Biochemist: The target is a protein adenylyltransferase, with this sequence: MTGKTTSVPTGKQTKDTAYFTKILRQHLPALSKQYGISYLGIFGSYVRGEQKEDSDLDVLVEFSETPALSKTPDLFEFIGLKQDLSDMLGIKVDLVMKNALKPGIGERIREEVVQV

The starting minibinder is: SNMSPKERSKAERIFLESLNAIYNEAIEEPTKEVLEYLLQILYMMEKEAERLGFSERTKFDVKELIKFVERLLEYQ

The two are predicted to dock like this:
């Protein structure tokens, strides 16, 4: 009887893929404008249901290559995005740039990704 | 260790430009050989940032770039 009445503080949430995806979708317009994002998705342990309490959230990002936007981030903008996502989601984000992956690997990740 | 504040500020700016150049090279040619080579440079740069007393932000940025390159290496 003990755990049911005192175990869940007010405001506790299950932080699963759906939780993170919802938050990201709410912020995507601002993030896309600020960082030139053309694609954002969650993959890895959270999507496979293999996450542990200390697991990072794996996020796949792709940036627009159109000359009109010219928004491919430099290192410091990329770090800023990673920090913004981590703060926004309340979890350490492992941010992976699809543009920097070998052909095939990026597509393999996309097969499991939950697109935002 | 005997750098003036102006000399340290200039050295730190050049250091940050080098970090960004390494980031761009890792993105452009993310092969195992290149990424491993870049990591060797970055580990030395991390020690240099400590030795020269660069800002906490610069020390954080080099560590973040190391993580970025290490992650790419896992996928190559």
């Amino acid at each position: 009887m003990t755990g049911k009445t005192t175990s869940v503080p007010t405001g506790k949430q299950t932080k699963d893929t759906a939780y993170f995806t919802k938050i990201l979708r709410q912020h995507l317009p601002a993030l896309s404008k600020q960082y030139g994002i053309s694609y954002l998705g969650i993959f890895g342990s959270y999507v496979r249901g293999e996450q542990k309490e200390d697991s990072d959230l794996d996020v796949l990002v792709e940036f627009s290559e159109t000359p009109a936007l010219s928004k491919t981030p430099d290192l410091f903008e990329f770090i800023g995005l990673k920090q913004d996502l981590s703060d926004m989601l309340g979890i350490k984000v492992d941010l992976v740039m699809k543009n920097a992956l070998k052909p095939g690997i990026g597509e393999r990740i996309r097969e499991e990704v939950v697109q935002v | 260790s005997n750098m003036s504040p102006k000399e340290r500020s200039k050295a730190e700016r050049i250091f940050l430009e080098s970090l960004n150049a390494i980031y761009n090279e890792a993105i452009e040619e993310p092969t195992k050989e290149v990424l491993e080579y870049l990591l060797q440079i970055l580990y030395m740069m991390e020690k240099e940032a400590e030795r020269l007393g660069f800002s906490e932000r610069t020390k954080f940025d080099v560590k973040e770039l190391i993580k970025f390159v290490e992650r790419l290496l896992e996928y190559q």

Structural biologist: All the structures and binding outcomes we discuss are computed rather than measured.

Biochemist: With the starting design as the template, what do N20L, I27F, F60S and L65W do?

Structural biologist: Predicted binding is greatly reduced, and no reliable complex emerges. In the template, Asn20 hydrogen-bonds to the backbone of target Leu75, which a leucine side chain cannot do. Binder Ile27, Phe60 and Leu65 rest against target Met97 and Ala100, Gln83, and Leu75, respectively. Any of the four replacements could be responsible.

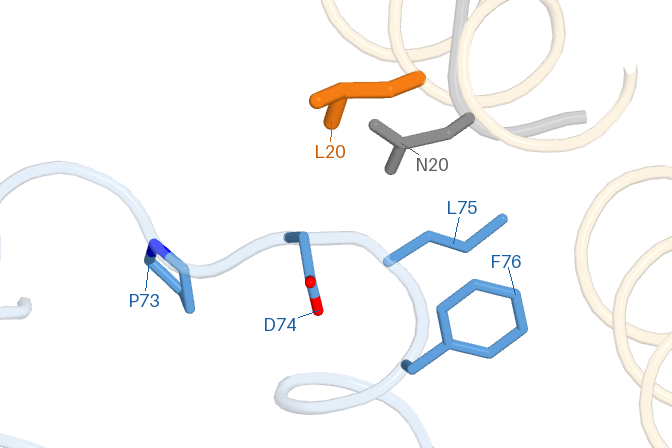
N20L beside target Pro73, Asp74, Leu75 and Phe76, with the old side chain gray, the new one orange and the target blue. The close-ups each come from a single predicted structure, whose polar contacts are dashed; the text follows the consensus of the predictions, so the two can differ.

Biochemist: What about R57H and Q76D?

Structural biologist: That pair is predicted to impair binding. Binder Arg57 only grazes the target, and histidine makes no lasting contact. Asp76 trades glutamine's hydrogen bond and packing with target Lys102 for a salt bridge, while binder Ile27 loses target Ala100. The new charge pair may not repay the lost packing.

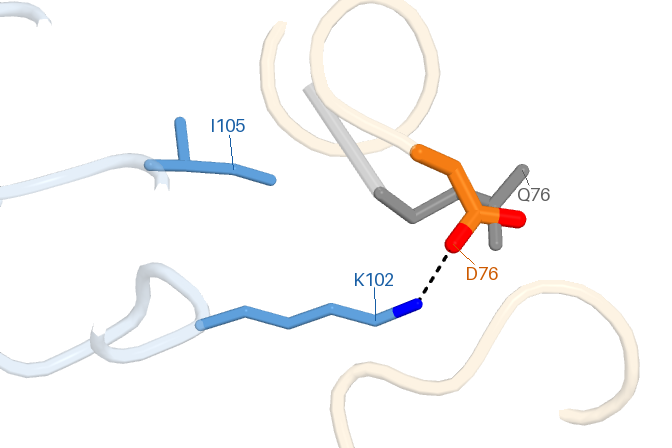
Q76D with target Lys102 and Ile105.

Biochemist: And L16S with N24Y?

Structural biologist: Predicted binding is essentially unchanged. Serine gives up most of leucine's contact with target Phe76, while Tyr24 adds hydrogen bonds to the backbone of target Thr72 and Asp74. The effects may cancel, or both may be small.

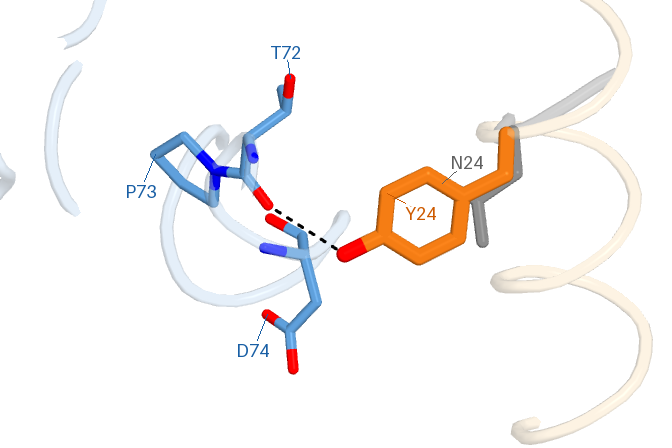
N24Y with target Thr72, Pro73 and Asp74.

Biochemist: How do E64R and Y75K fare?

Structural biologist: Computed binding drops sharply, and the binder docks differently. Its Glu64 normally lies against target Ile79 and pairs with Lys82, which arginine would repel. Its Tyr75 covers target Val96, Leu101, Ile105 and Ile109, a hydrophobic patch ill suited to lysine's charge. Either mismatch could dislodge it.

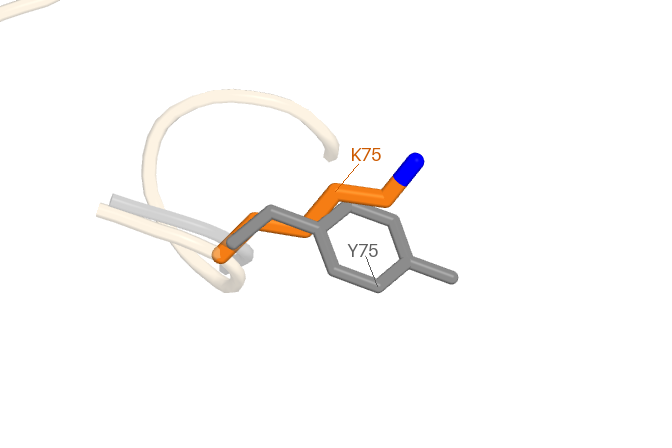
Y75K in superimposed binders, with no target residue near enough to draw.

Biochemist: The next trial combines S4P, L16S, F68I and Y75L.

Structural biologist: It outperforms the template in silico and takes its place. Binder Leu75 keeps tyrosine's contacts with target Val96, Leu101 and Ile109, though not Ile105, and Ile68 takes over phenylalanine's packing against target Phe78. Pro4 has no stable contact, and Ser16 just brushes target Phe76. Binder Pro30 now reaches target Ala100, while Lys67 approaches the like charge of target Lys82. The smaller hydrophobic residues may seat the helix better, but no replacement is isolated.

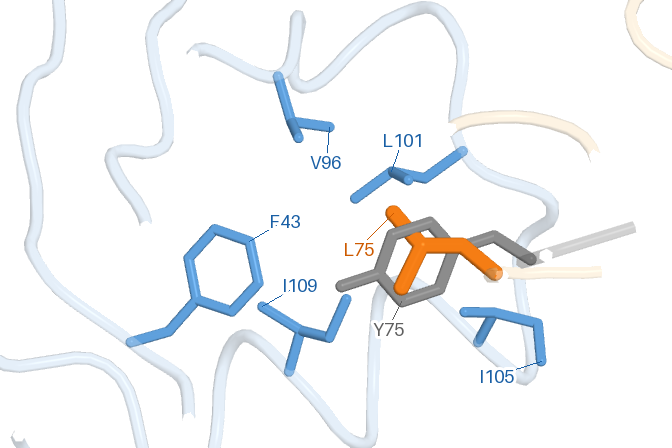
Y75L with target Phe43, Val96, Leu101, Ile105 and Ile109.

Biochemist: On that template, what about I27E, I68F, R71H and L75M?

Structural biologist: The variant is expected to be a much weaker binder, shifting so that all four positions lose contact. Histidine is unlikely to sustain Arg71's salt bridges to target Asp58 and Asp94, and Glu27 puts charge where isoleucine meets target Met97 and Ala100. Those are likelier causes than methionine, which stays hydrophobic, or Phe68, which the starting design accommodates.

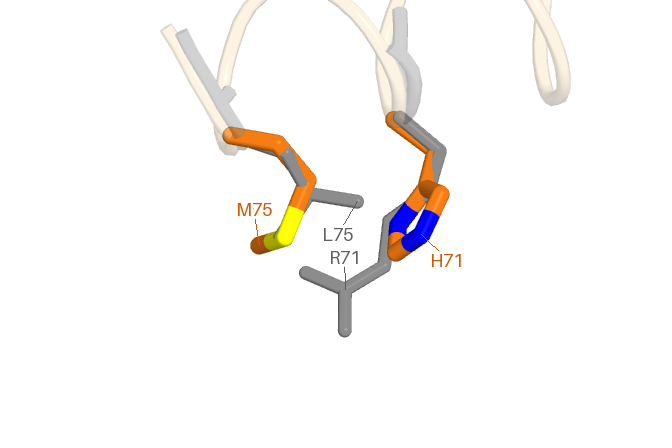
R71H and L75M in superimposed binders, with no target residue within drawing range.

Biochemist: And N20K, P30V, F60M and Q76I?

Structural biologist: Computed binding goes down steeply, again with a different placement. The binder loses Asn20's hydrogen bond, Pro30's contact with target Ala100, Gln76's with target Lys102, and Phe60's light touch on target Ile79 and Gln83. Lysine may be too long to bond as asparagine does, though the other replacements could matter too.

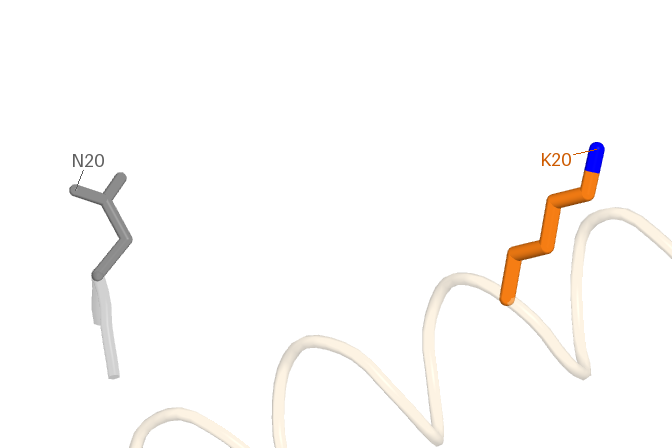
N20K in overlaid binders, with no target residue close enough to show.

Biochemist: What happens with Y23M, E64S, I68P and R71E?

Structural biologist: They are predicted to impair binding severely, leaving no trustworthy complex. Binder Tyr23 hydrogen-bonds to the backbone of target Pro73 and packs against Asp74, Leu75 and Phe78, but methionine lacks its hydroxyl and ring. The replacements at 64 and 71 remove salt-bridging partners, and proline probably distorts the binder's third helix.

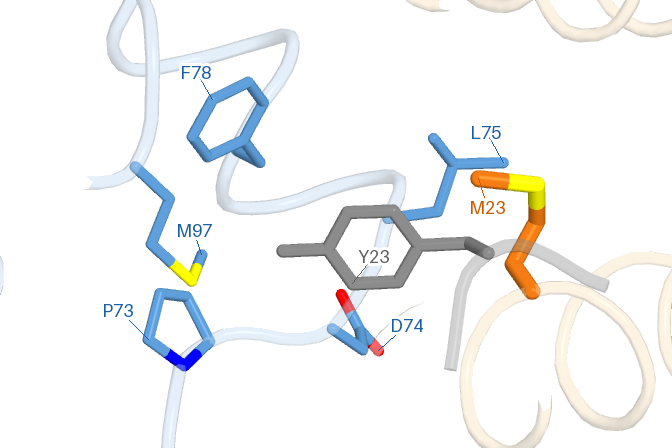
Y23M overlaid on the template complex, with target Pro73, Asp74, Leu75, Phe78 and Met97.

Biochemist: How about E64Q, I68N, R71Y and L72A?

Structural biologist: This set badly underperforms in silico, and the binder moves, with none of the four keeping contact. Glutamine and tyrosine lack the charges that pair with target Lys82, Asp58 and Asp94. Asparagine offers target Phe78 a polar partner, and alanine has less reach toward target Ala100 than leucine.

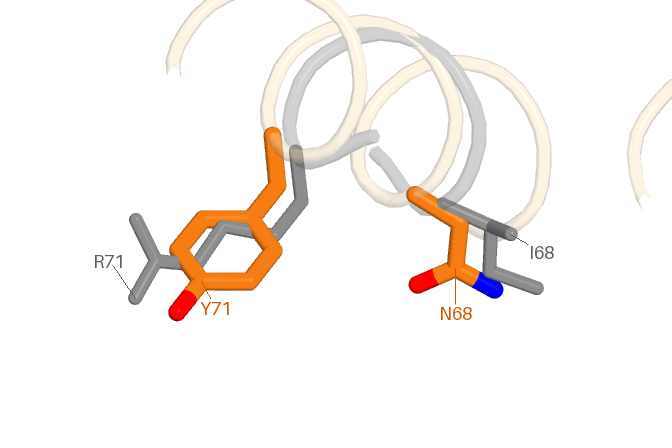
R71Y and I68N in superimposed binders, with no target residue near enough to draw.

Biochemist: And S16G, F60L, E64A and R71E?

Structural biologist: Predicted binding is much reduced. Binder Ala64 still touches target Ile79 but cannot pair with Lys82, and Glu71 faces target Asp56, Asp58 and Asp94, turning attraction into repulsion. These charge changes look the likeliest causes. However, glycine may also loosen the first helix, Leu60 loses a marginal contact, and binder Asn20 and Ile27 slip off target Phe76 and Ala100.

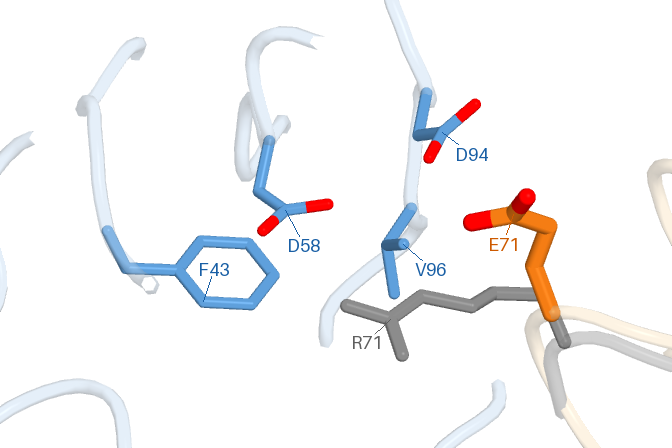
R71E with target Phe43, Asp58, Asp94 and Val96.

Biochemist: What do I68T, R71F, L72E and Q76H give?

Structural biologist: A far weaker binder is expected, docked another way, with all four positions out of contact. Phenylalanine cannot form arginine's salt bridges, while threonine and glutamate bring polarity to the positions facing target Phe78 and Ala100. Their separate contributions are unresolved.

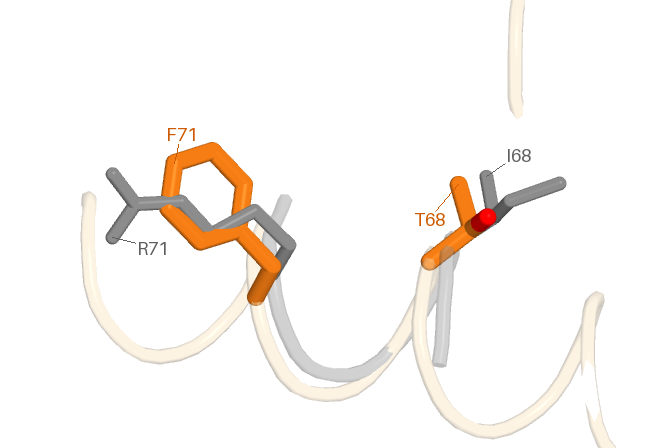
R71F and I68T in overlaid binders, with no target residue within drawing range.

Biochemist: And E64Q, I68T, L72V and Q76E?

Structural biologist: Computed binding falls a long way, and the docking changes. The binder's former contacts from these positions to target Ile79, Lys82, Phe78, Ala100 and Lys102 disappear. Its Arg71 is retained, so that residue alone apparently cannot hold the arrangement.

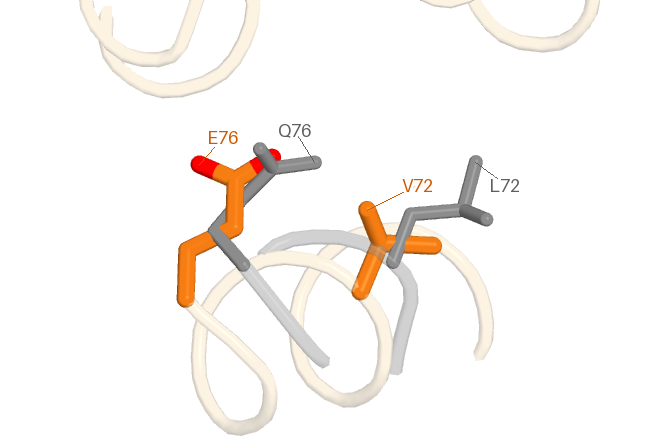
Q76E and L72V in superimposed binders, with no target residue close enough to show.

Biochemist: What about L72H with L75V?

Structural biologist: The pair underperforms the template in silico. Binder His72 keeps target Ala100, adds Val96 and hydrogen-bonds to the backbone of Met97. Yet Val75 loses target Val96, retaining Leu101 and Ile109, and binder Ile27 loses Ala100. Valine may be too short for this patch, or histidine's new bond may not repay burying a polar ring.

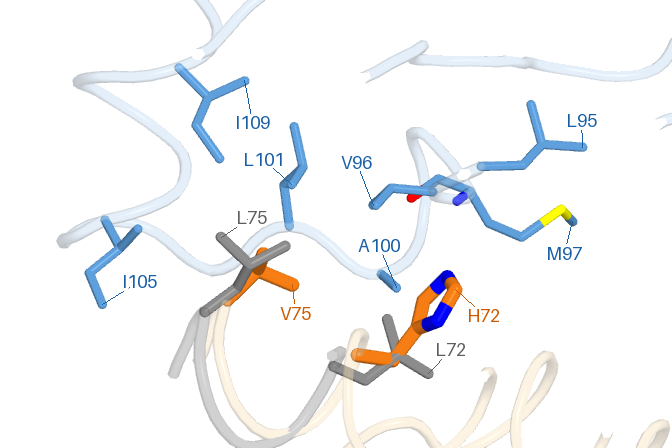
L75V and L72H with target Leu95, Val96, Met97, Ala100, Leu101, Ile105 and Ile109.

Biochemist: How do E64N, K67R, I68K and Q76I do?

Structural biologist: Predicted binding is drastically reduced, with no dependable structure to inspect. Judging from the template, asparagine forfeits the salt bridge to target Lys82, arginine keeps a positive charge near target Lys82 and Lys92, and lysine adds another beside target Phe78. Repulsion and poorer packing are both plausible.

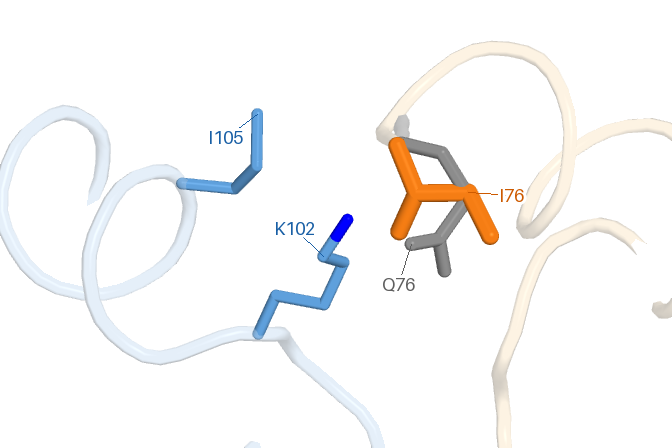
Q76I overlaid on the template complex, with target Lys102 and Ile105.

Biochemist: And D61V with K67E?

Structural biologist: These are predicted to improve binding, and the variant becomes the template. Val61 replaces a charge against target Phe76 and Ile79 with a hydrophobic group, and also reaches target Leu75. Glu67 turns repulsion from target Lys82 and Lys92 into salt bridges, though it lies near Asp94. Binder Asn20 gains packing with target Leu75, and binder Leu75 with target Phe43. Meanwhile binder Arg71 loses its bridge to Asp94, and Ile27 its contact with Ala100. Both replacements make chemical sense, so neither gets sole credit.

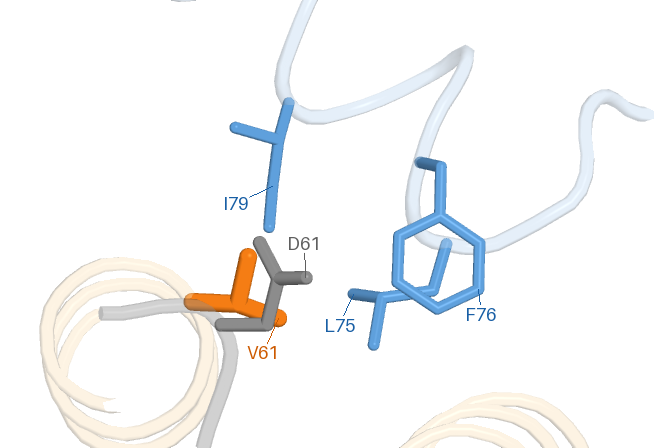
D61V with target Leu75, Phe76 and Ile79.

Biochemist: From there, what do N20K and E64W do?

Structural biologist: Computed binding plunges, and no convincing complex forms. Lysine replaces the asparagine bonded to target Leu75, and bulky, uncharged tryptophan replaces the glutamate paired with target Lys82. Either could suffice, since every trial altering either position shows a large predicted loss, always alongside other replacements.

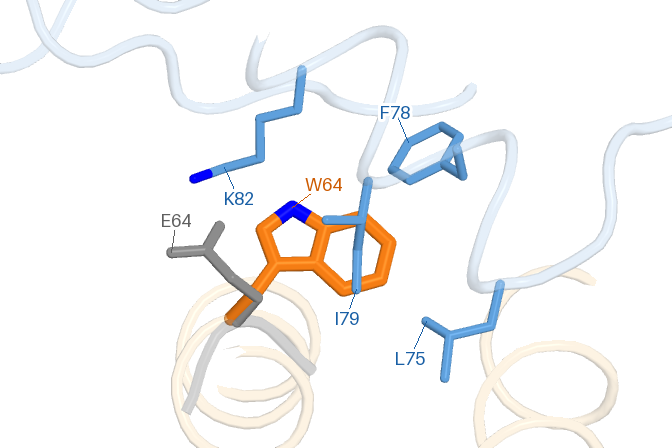
E64W overlaid on the template complex, with target Leu75, Phe78, Ile79 and Lys82.

Biochemist: Which design comes out best overall?

Structural biologist: The one carrying S4P, L16S, D61V, K67E, F68I and Y75L. It is expected to be a stronger binder than the start, and its interface is predicted with confidence. Its sequence is: SNMPPKERSKAERIFSESLNAIYNEAIEEPTKEVLEYLLQILYMMEKEAERLGFSERTKFVVKELIEIVERLLELQ

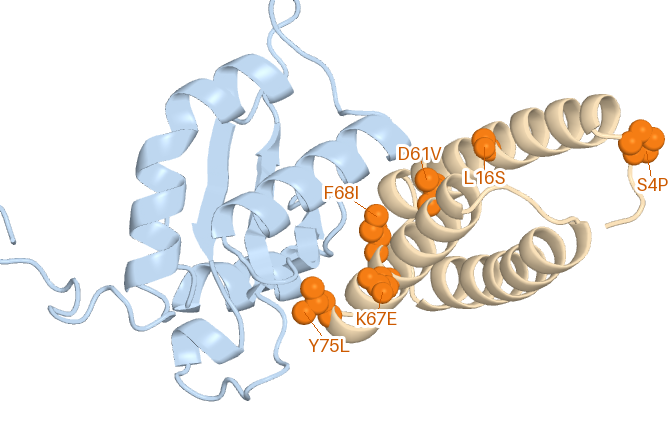
The final complex, with the target pale blue, the binder pale orange and side chains differing from the start as orange spheres.

Biochemist: So what does this target want from a binder?

Structural biologist: The predictions favor hydrophobic packing with matched charges alongside. On the binder's third helix, that means Val61 and Leu65 against target Leu75, Ile68 against target Phe78, Leu72 against target Ala100, and Leu75 on the patch formed by target Phe43, Val96, Leu101 and Ile109. They favor glutamates at binder 64 and 67 for target Lys82 and Lys92, and arginine at 71 for target Asp58. On the first helix, they favor keeping Asn20 and Tyr23, which hydrogen-bond to the target backbone, and Ile27 against target Met97.

They disfavor charged or polar residues at the packing positions, proline within the third helix, and removing or reversing the charges at 64 and 71. Because every trial combines replacements, these preferences are inferences from the overall pattern.